Changes to an antibody Fv directed at a Mesorhizobium DUF982 protein

The target was a DUF982 domain-containing protein from Mesorhizobium: MEGDAFRQPVFVGENGYIQKIDCVMDAIEFLEEWPVEKRGLLHAAACEACYSAYDGRKPVEAAHKAFTTWARKIGVIEDVPTAPPWMTGPKISNADLL

The starting antibody Fv, numbered sequentially along each chain, was: VH: QVQLVQSGAEVKKPGASVKVSCKAFGYTFTDAYIHWVRQAPGQGLEWVGWINPDSDNTNYAQKFQGRVTMTRDTSISTAYMELSRLRSDDTAVYYCARQDKIDLLRPIWGQGTMVTVSS VL: DIQMTQSPSSVSASVGDRVTIACRASESVGFDLNWYQQRPGKAPQLLIYAADDLESGVPSRFSGSGSGTDFTLTINSLQPEDFATYYCQQLSLQPTTFGGGTKLEIK

Co-folded model of the target and the binder:
Amino acid sequence: MEGDAFRQPVFVGENGYIQKIDCVMDAIEFLEEWPVEKRGLLHAAACEACYSAYDGRKPVEAAHKAFTTWARKIGVIEDVPTAPPWMTGPKISNADLL
Amino acid sequence: QVQLVQSGAEVKKPGASVKVSCKAFGYTFTDAYIHWVRQAPGQGLEWVGWINPDSDNTNYAQKFQGRVTMTRDTSISTAYMELSRLRSDDTAVYYCARQDKIDLLRPIWGQGTMVTVSS
Amino acid sequence: DIQMTQSPSSVSASVGDRVTIACRASESVGFDLNWYQQRPGKAPQLLIYAADDLESGVPSRFSGSGSGTDFTLTINSLQPEDFATYYCQQLSLQPTTFGGGTKLEIK
């Protein structure tokens, strides 16, 4: 949906595979696939923030913050590097991955 | 600014009841749980229970089941804890604490209410 | 119920010292653990949430570590205002439970 896009995508890693999370629905799908036995209160908070944003009850920015907080705590955040300025190739942005 | 303001100190006799209030400011009252935690003089912290102000659902620690009632009035953003059949060992400071449903690990605490039960 | 065992129960230390306080849960709580500071006559103040995240406005000399069952609060370069009682709390299961406290006293 148009209103659920993140202003900044979140990149997450799974077994050497980078996944781009750029909207609330992407975040919901990632959270719902996370193993039940590994869920805690930050996972629950991220789910609630994302469901609330998807339903239009809370801002998308709250979902982005809660998802990022959870993902960083559990160690799945991928910090996508920017190319050094002296490199001659095209600049790779977060929006260009996946 | 999120803040919880509790009612003033109470002195009660054994067998009486006490009702402590917790007025919420700075957030949507129904977006967070309200927990109650007590601390007897010189002792540690003991969870009493919580209320969900949105649904009016409650959960009480087994020790207090049958003696505690948690309620709320959403029109004035206020939670209440009533403890009945008071005993001297119910003497404690009673705190309310807000647990936001999206920020579940960062509670905000009220200032506490001293309840003294003495004969 | 998850029992929280906090050690030591008290510590005597001097300004400038490094202090370490331990908290052990009887079963895994993941990262669902908070640390509080309580000064006499005051409500508990959140220091560390989610095991190792520093609450806003808390000095950087405070740090937390651990996950699962074993957790540590560390205070580097102790200041006069740090003499207080410290509690851990697990939030993983109800009833939420607290450690017995560690009283930090001036030597």

All structures and binding outcomes described here were computational predictions, and none was measured.

The first candidate carried light-chain D32->E/D53->G. In CDR-L1, D32 had rested against target G40 and L41 and hydrogen-bonded to the L41 backbone, while D53 in CDR-L2 had formed a salt bridge with target K73. The candidate scored far below the parent, which at this point was the starting design, and could not be placed reliably on the target. The longer glutamate may have overshot the backbone, and glycine had no charge to offer the lysine, but the two effects could not be separated.

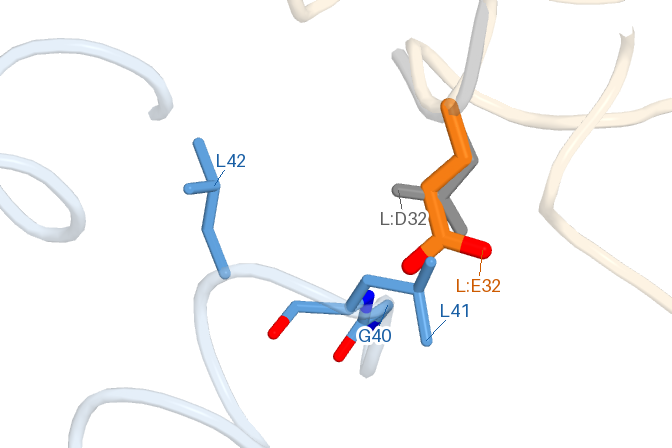
Light-chain D32->E, laid onto the parent's pose near target G40, L41 and L42, with the old side chain gray, the new one orange and target residues blue. The close-ups each come from a single predicted structure, whose polar contacts are dashed; the description keeps to bonds found in a majority of the models.

Heavy-chain I102->D replaced a CDR-H3 isoleucine that had touched E48 and A49 on a target helix and K58 in a target loop. This was inferior to the parent by the score. The aspartate stayed against E48 and formed a salt bridge with K58, but no longer reached A49. Meanwhile heavy-chain D31 lost its own bridge to K58, and heavy-chain L104 lost contact with target A45. The design seemed to have traded one salt bridge for another while giving up nonpolar packing.

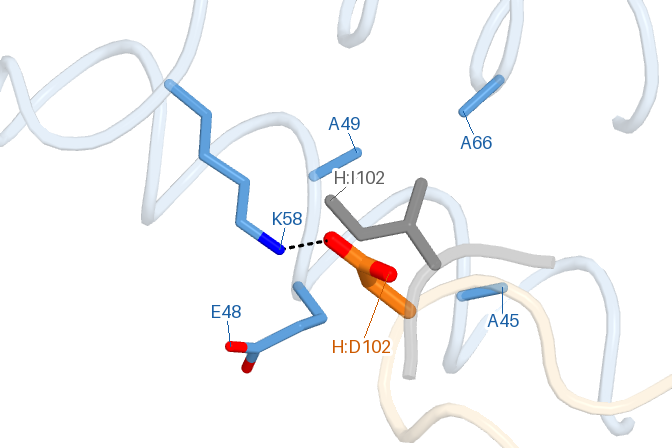
Heavy-chain I102->D with target A45, E48, A49 and K58.

Next came heavy-chain L105->W/light-chain D52->Q. The CDR-H3 leucine had lain against target L41 and L42, and the CDR-L2 aspartate had paired with target K73. The score fell far below the parent's, and no dependable complex emerged. Tryptophan may have been too bulky for the leucine patch, or neutralizing a partner of K73 may have done the damage.

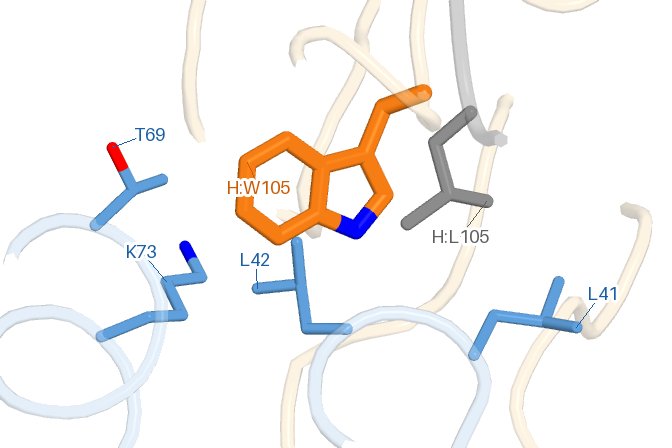
Heavy-chain L105->W with target L41, L42, T69 and K73.

Heavy-chain I102->D/light-chain F31->Y altered the isoleucine that met target E48, A49 and K58, along with a CDR-L1 phenylalanine that leaned on target K73. By the score, the pair was far inferior to the parent. Its binding geometry was uncertain, whereas the aspartate alone had still given a defined complex. That suggested an added cost from tyrosine in this setting, perhaps because its hydroxyl was poorly accommodated.

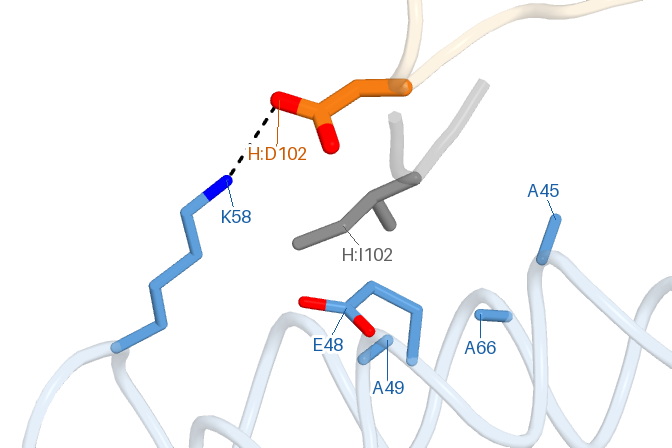
Heavy-chain I102->D, one of the paired changes, with target A45, E48, A49 and K58.

Light-chain D32->G removed the side chain that had contacted target G40 and L41 and bonded to the L41 backbone. This candidate scored far below the parent, with no trustworthy placement on the target. A carboxylate is well suited to accept a hydrogen bond from an exposed backbone amide where a loop enters a helix, and the aspartate probably anchored the light chain in that way.

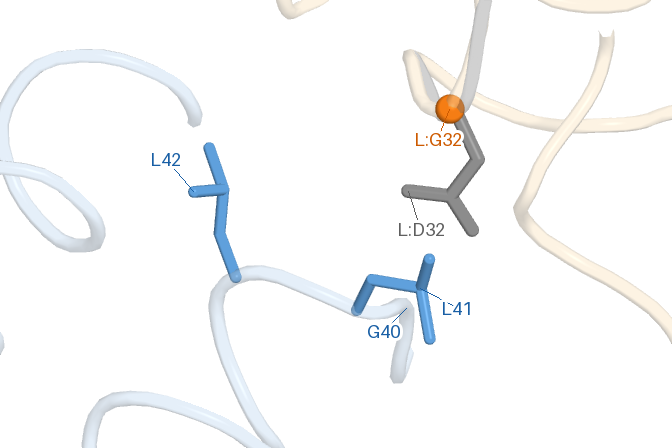
Light-chain D32->G, laid onto the parent's pose near target G40, L41 and L42.

Heavy-chain I102->R put a long, positive side chain where isoleucine had touched target E48, A49 and K58. It scored below the parent. The model settled on no clear arrangement, so there was no evidence of a salt bridge to E48. Arginine's length, or its charge near K58, may have outweighed any such attraction.

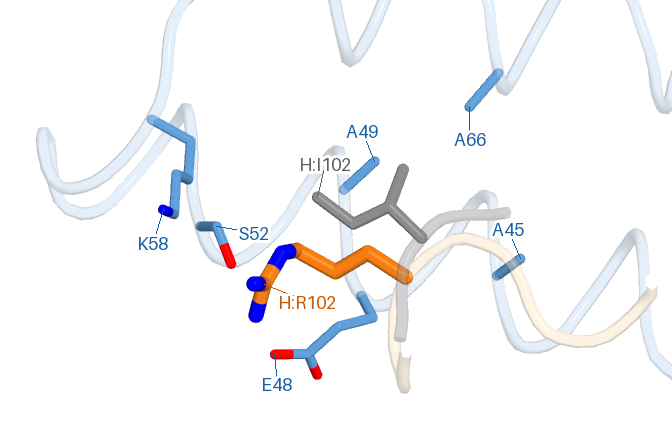
Heavy-chain I102->R with target A45, E48, A49, S52 and K58.

Heavy-chain N52->D/light-chain F31->D introduced two acids. The asparagine, in CDR-H2, had made no consistent contact with the target, while the phenylalanine had packed against target K73. The result was far inferior to the parent by the score, and its docking was unresolved. Loss of nonpolar contact with the lysine was a plausible cause, although the heavy-chain change could also have contributed.

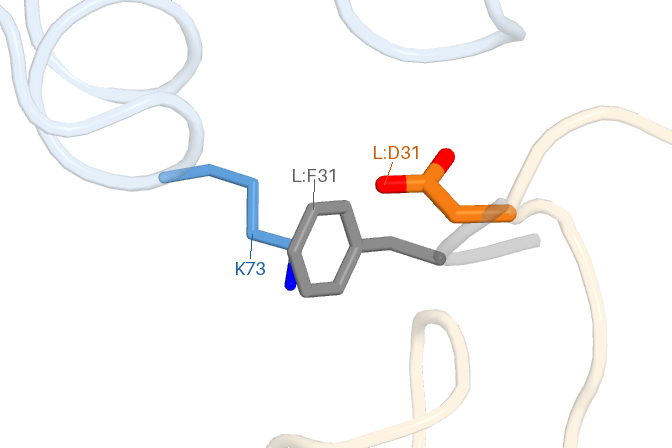
Light-chain F31->D with target K73.

Heavy-chain D100->L exchanged an acid for a hydrophobic residue at a CDR-H3 position with no lasting target contact. The candidate scored above the parent and became the new parent. The leucine made no steady contact either, so direct interactions did not explain the gain. An effect on the loop's shape or charge was possible.

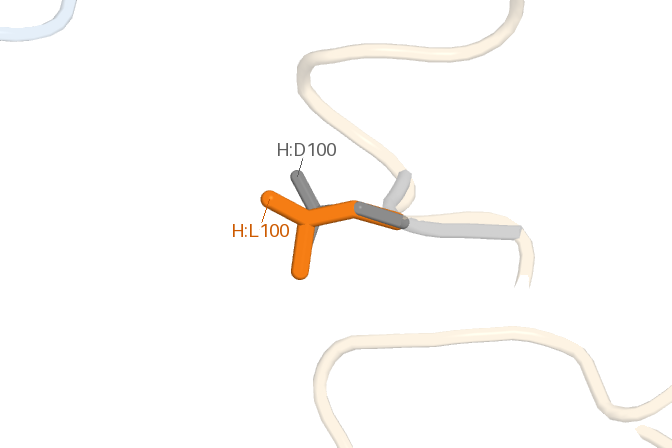
Heavy-chain D100->L, with no target residue close enough to be drawn.

With heavy-chain L100 carried forward, light-chain F31->V shrank the side chain lying against target K73. It scored about level with the parent and was not kept. Valine still packed against the lysine, which suggested that a small nonpolar group could do the job without an aromatic ring.

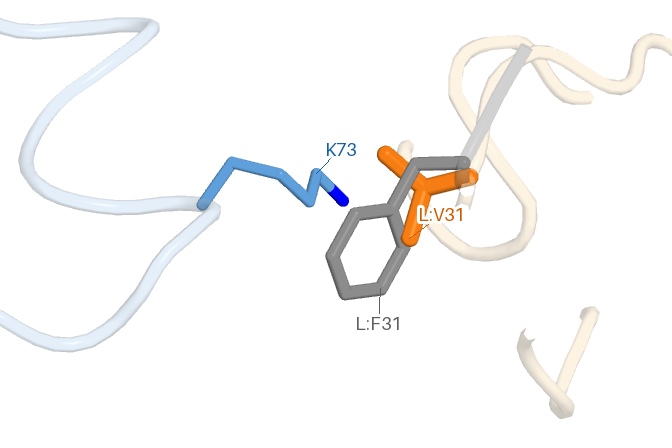
Light-chain F31->V with target K73.

Heavy-chain K101->N/I102->K moved a positive charge one step along CDR-H3. In the parent, K101 had only grazed target A45 and E48, and I102 had sat against E48 and A49. This combination came in far below the parent's score and gave no convincing binding mode. Either removing the original lysine or introducing the new one could have been responsible.

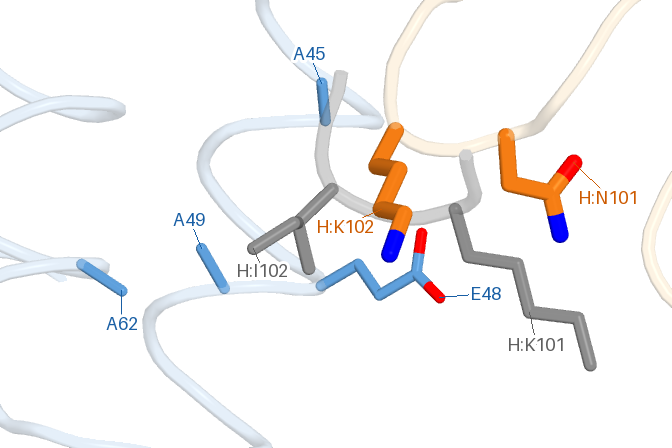
Heavy-chain K101->N/I102->K with target A45, E48, A49 and A62.

Light-chain F31->Q placed a polar amide where the ring had met target K73. By the score it was far inferior to the parent. Glutamine made only glancing contact with the lysine. A close approach of like charges, heavy-chain R106 and target K65, also disappeared without rescuing the design. Taken with the valine result, this suggested that the position needed a nonpolar surface against the lysine's hydrocarbon stem.

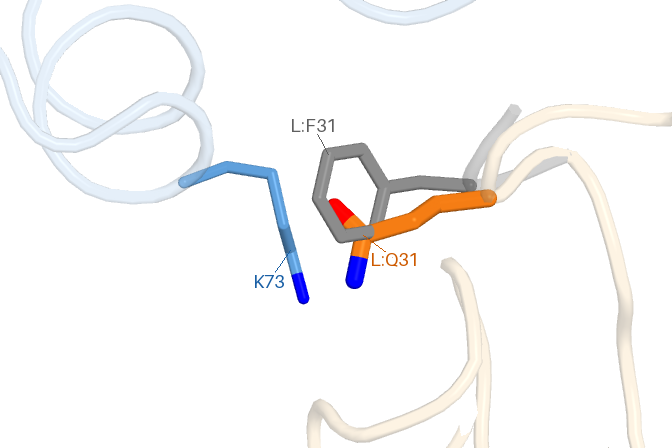
Light-chain F31->Q with target K73.

Heavy-chain L104->N changed the CDR-H3 leucine that had covered target L41, A44 and A45. The candidate scored far below the parent. Asparagine kept contact with L41 and gained a hydrogen bond to its backbone, but left both alanines, and heavy-chain R106 was again no longer close to target K65. The new bond apparently could not repay the lost hydrophobic packing on this helix face.

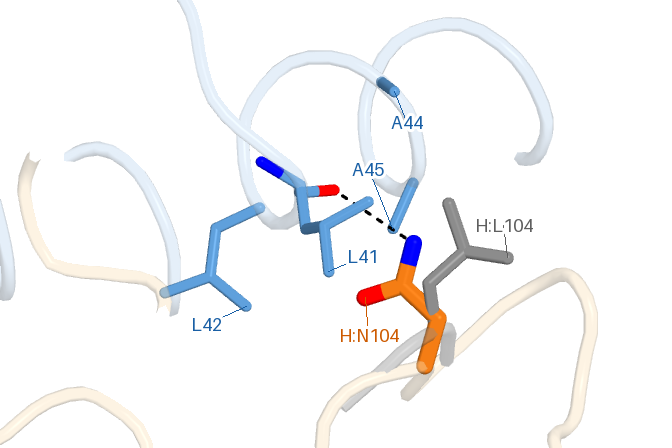
Heavy-chain L104->N with target L41, L42, A44 and A45.

Heavy-chain K101->A truncated the lysine that had brushed target A45 and E48. This proved far inferior to the parent by the score, and the complex was no longer well defined. Such light contacts did not account for so large a loss. The lysine may have offset the charge of E48 at a distance or supported the conformation of CDR-H3.

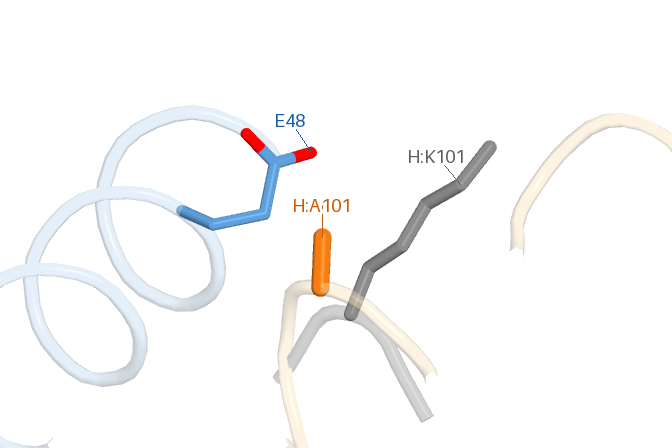
Heavy-chain K101->A with target E48.

Heavy-chain I102->D/light-chain P95->G replaced the isoleucine lying on target E48 and A49 and a CDR-L3 proline with no regular target contact. The pair was superior to the parent by the score, and both changes were carried forward. Aspartate kept both of the isoleucine's contacts, while glycine did not engage the target. Elsewhere, heavy-chain K101 now packed against target E48, and light-chain L93 against target L41. Glycine may have freed CDR-L3 to settle closer, but it was never tested alone. Since the aspartate by itself had hurt the starting design, its acceptance here probably depended on heavy-chain L100, light-chain G95 or both.

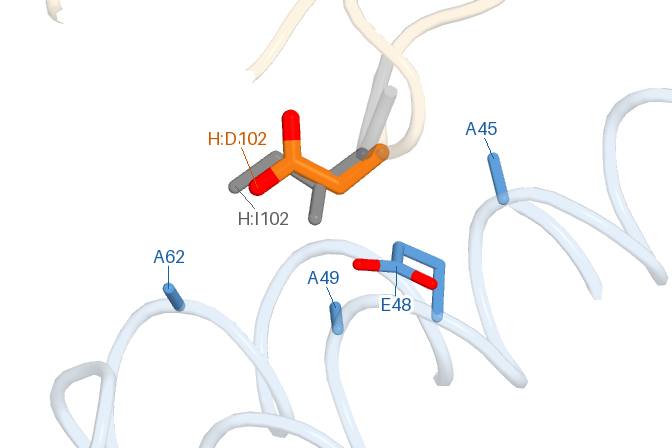
Heavy-chain I102->D with target A45, E48, A49 and A62.

Light-chain D32->L/S92->R altered the aspartate that touched target G40 and L41 and bonded to the L41 backbone, plus a CDR-L3 serine at the fringe of L41. The candidate scored far below the parent, and its position on the target was uncertain. Leucine's side chain could not make the hydrogen bond, a loss consistent with the glycine result, though the large arginine may also have crowded the site.

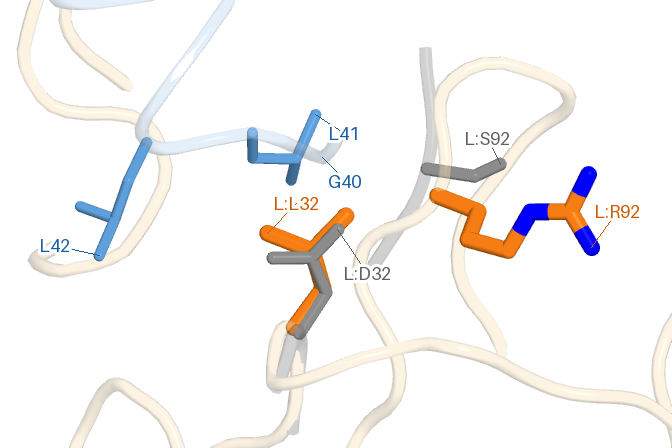
Light-chain D32->L/S92->R, laid onto the parent's pose near target G40, L41 and L42.

The best design combined heavy-chain D100->L/I102->D with light-chain P95->G. It scored far above the start and had a confidently predicted interface. Its sequence was: VH: QVQLVQSGAEVKKPGASVKVSCKAFGYTFTDAYIHWVRQAPGQGLEWVGWINPDSDNTNYAQKFQGRVTMTRDTSISTAYMELSRLRSDDTAVYYCARQLKDDLLRPIWGQGTMVTVSS VL: DIQMTQSPSSVSASVGDRVTIACRASESVGFDLNWYQQRPGKAPQLLIYAADDLESGVPSRFSGSGSGTDFTLTINSLQPEDFATYYCQQLSLQGTTFGGGTKLEIK

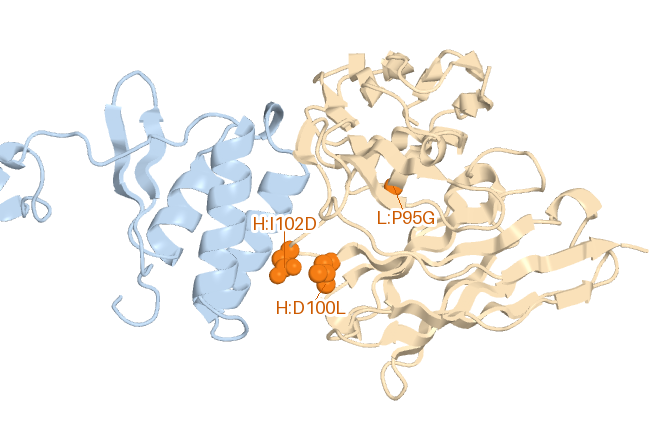
The whole final complex, with the target pale blue, the binder pale orange and the side chains that differ from the start as orange spheres.

Overall, the predictions favored a binder that covered target L41, L42, A44 and A45 with aliphatic side chains, here heavy-chain L104 and L105, and met the L41 backbone with the short carboxylate of light-chain D32. Around target K73 they favored a nonpolar residue at light-chain position 31, either phenylalanine or valine. The best design also held that lysine through the light-chain A50 backbone and the acids D52 and D53, though neither acid was changed alone, and it paired heavy-chain D31 with target K58.

Near target E48, the predictions favored keeping heavy-chain K101, with leucine at position 100 just outside the contacts. Aspartate at heavy-chain 102 was favored only alongside that leucine and light-chain G95. They disfavored replacing light-chain D32, putting polar residues at light-chain 31 or heavy-chain 104, and placing a positive charge at heavy-chain 102. Extra bulk at heavy-chain 105 was also suspect, although that evidence came only from a paired change.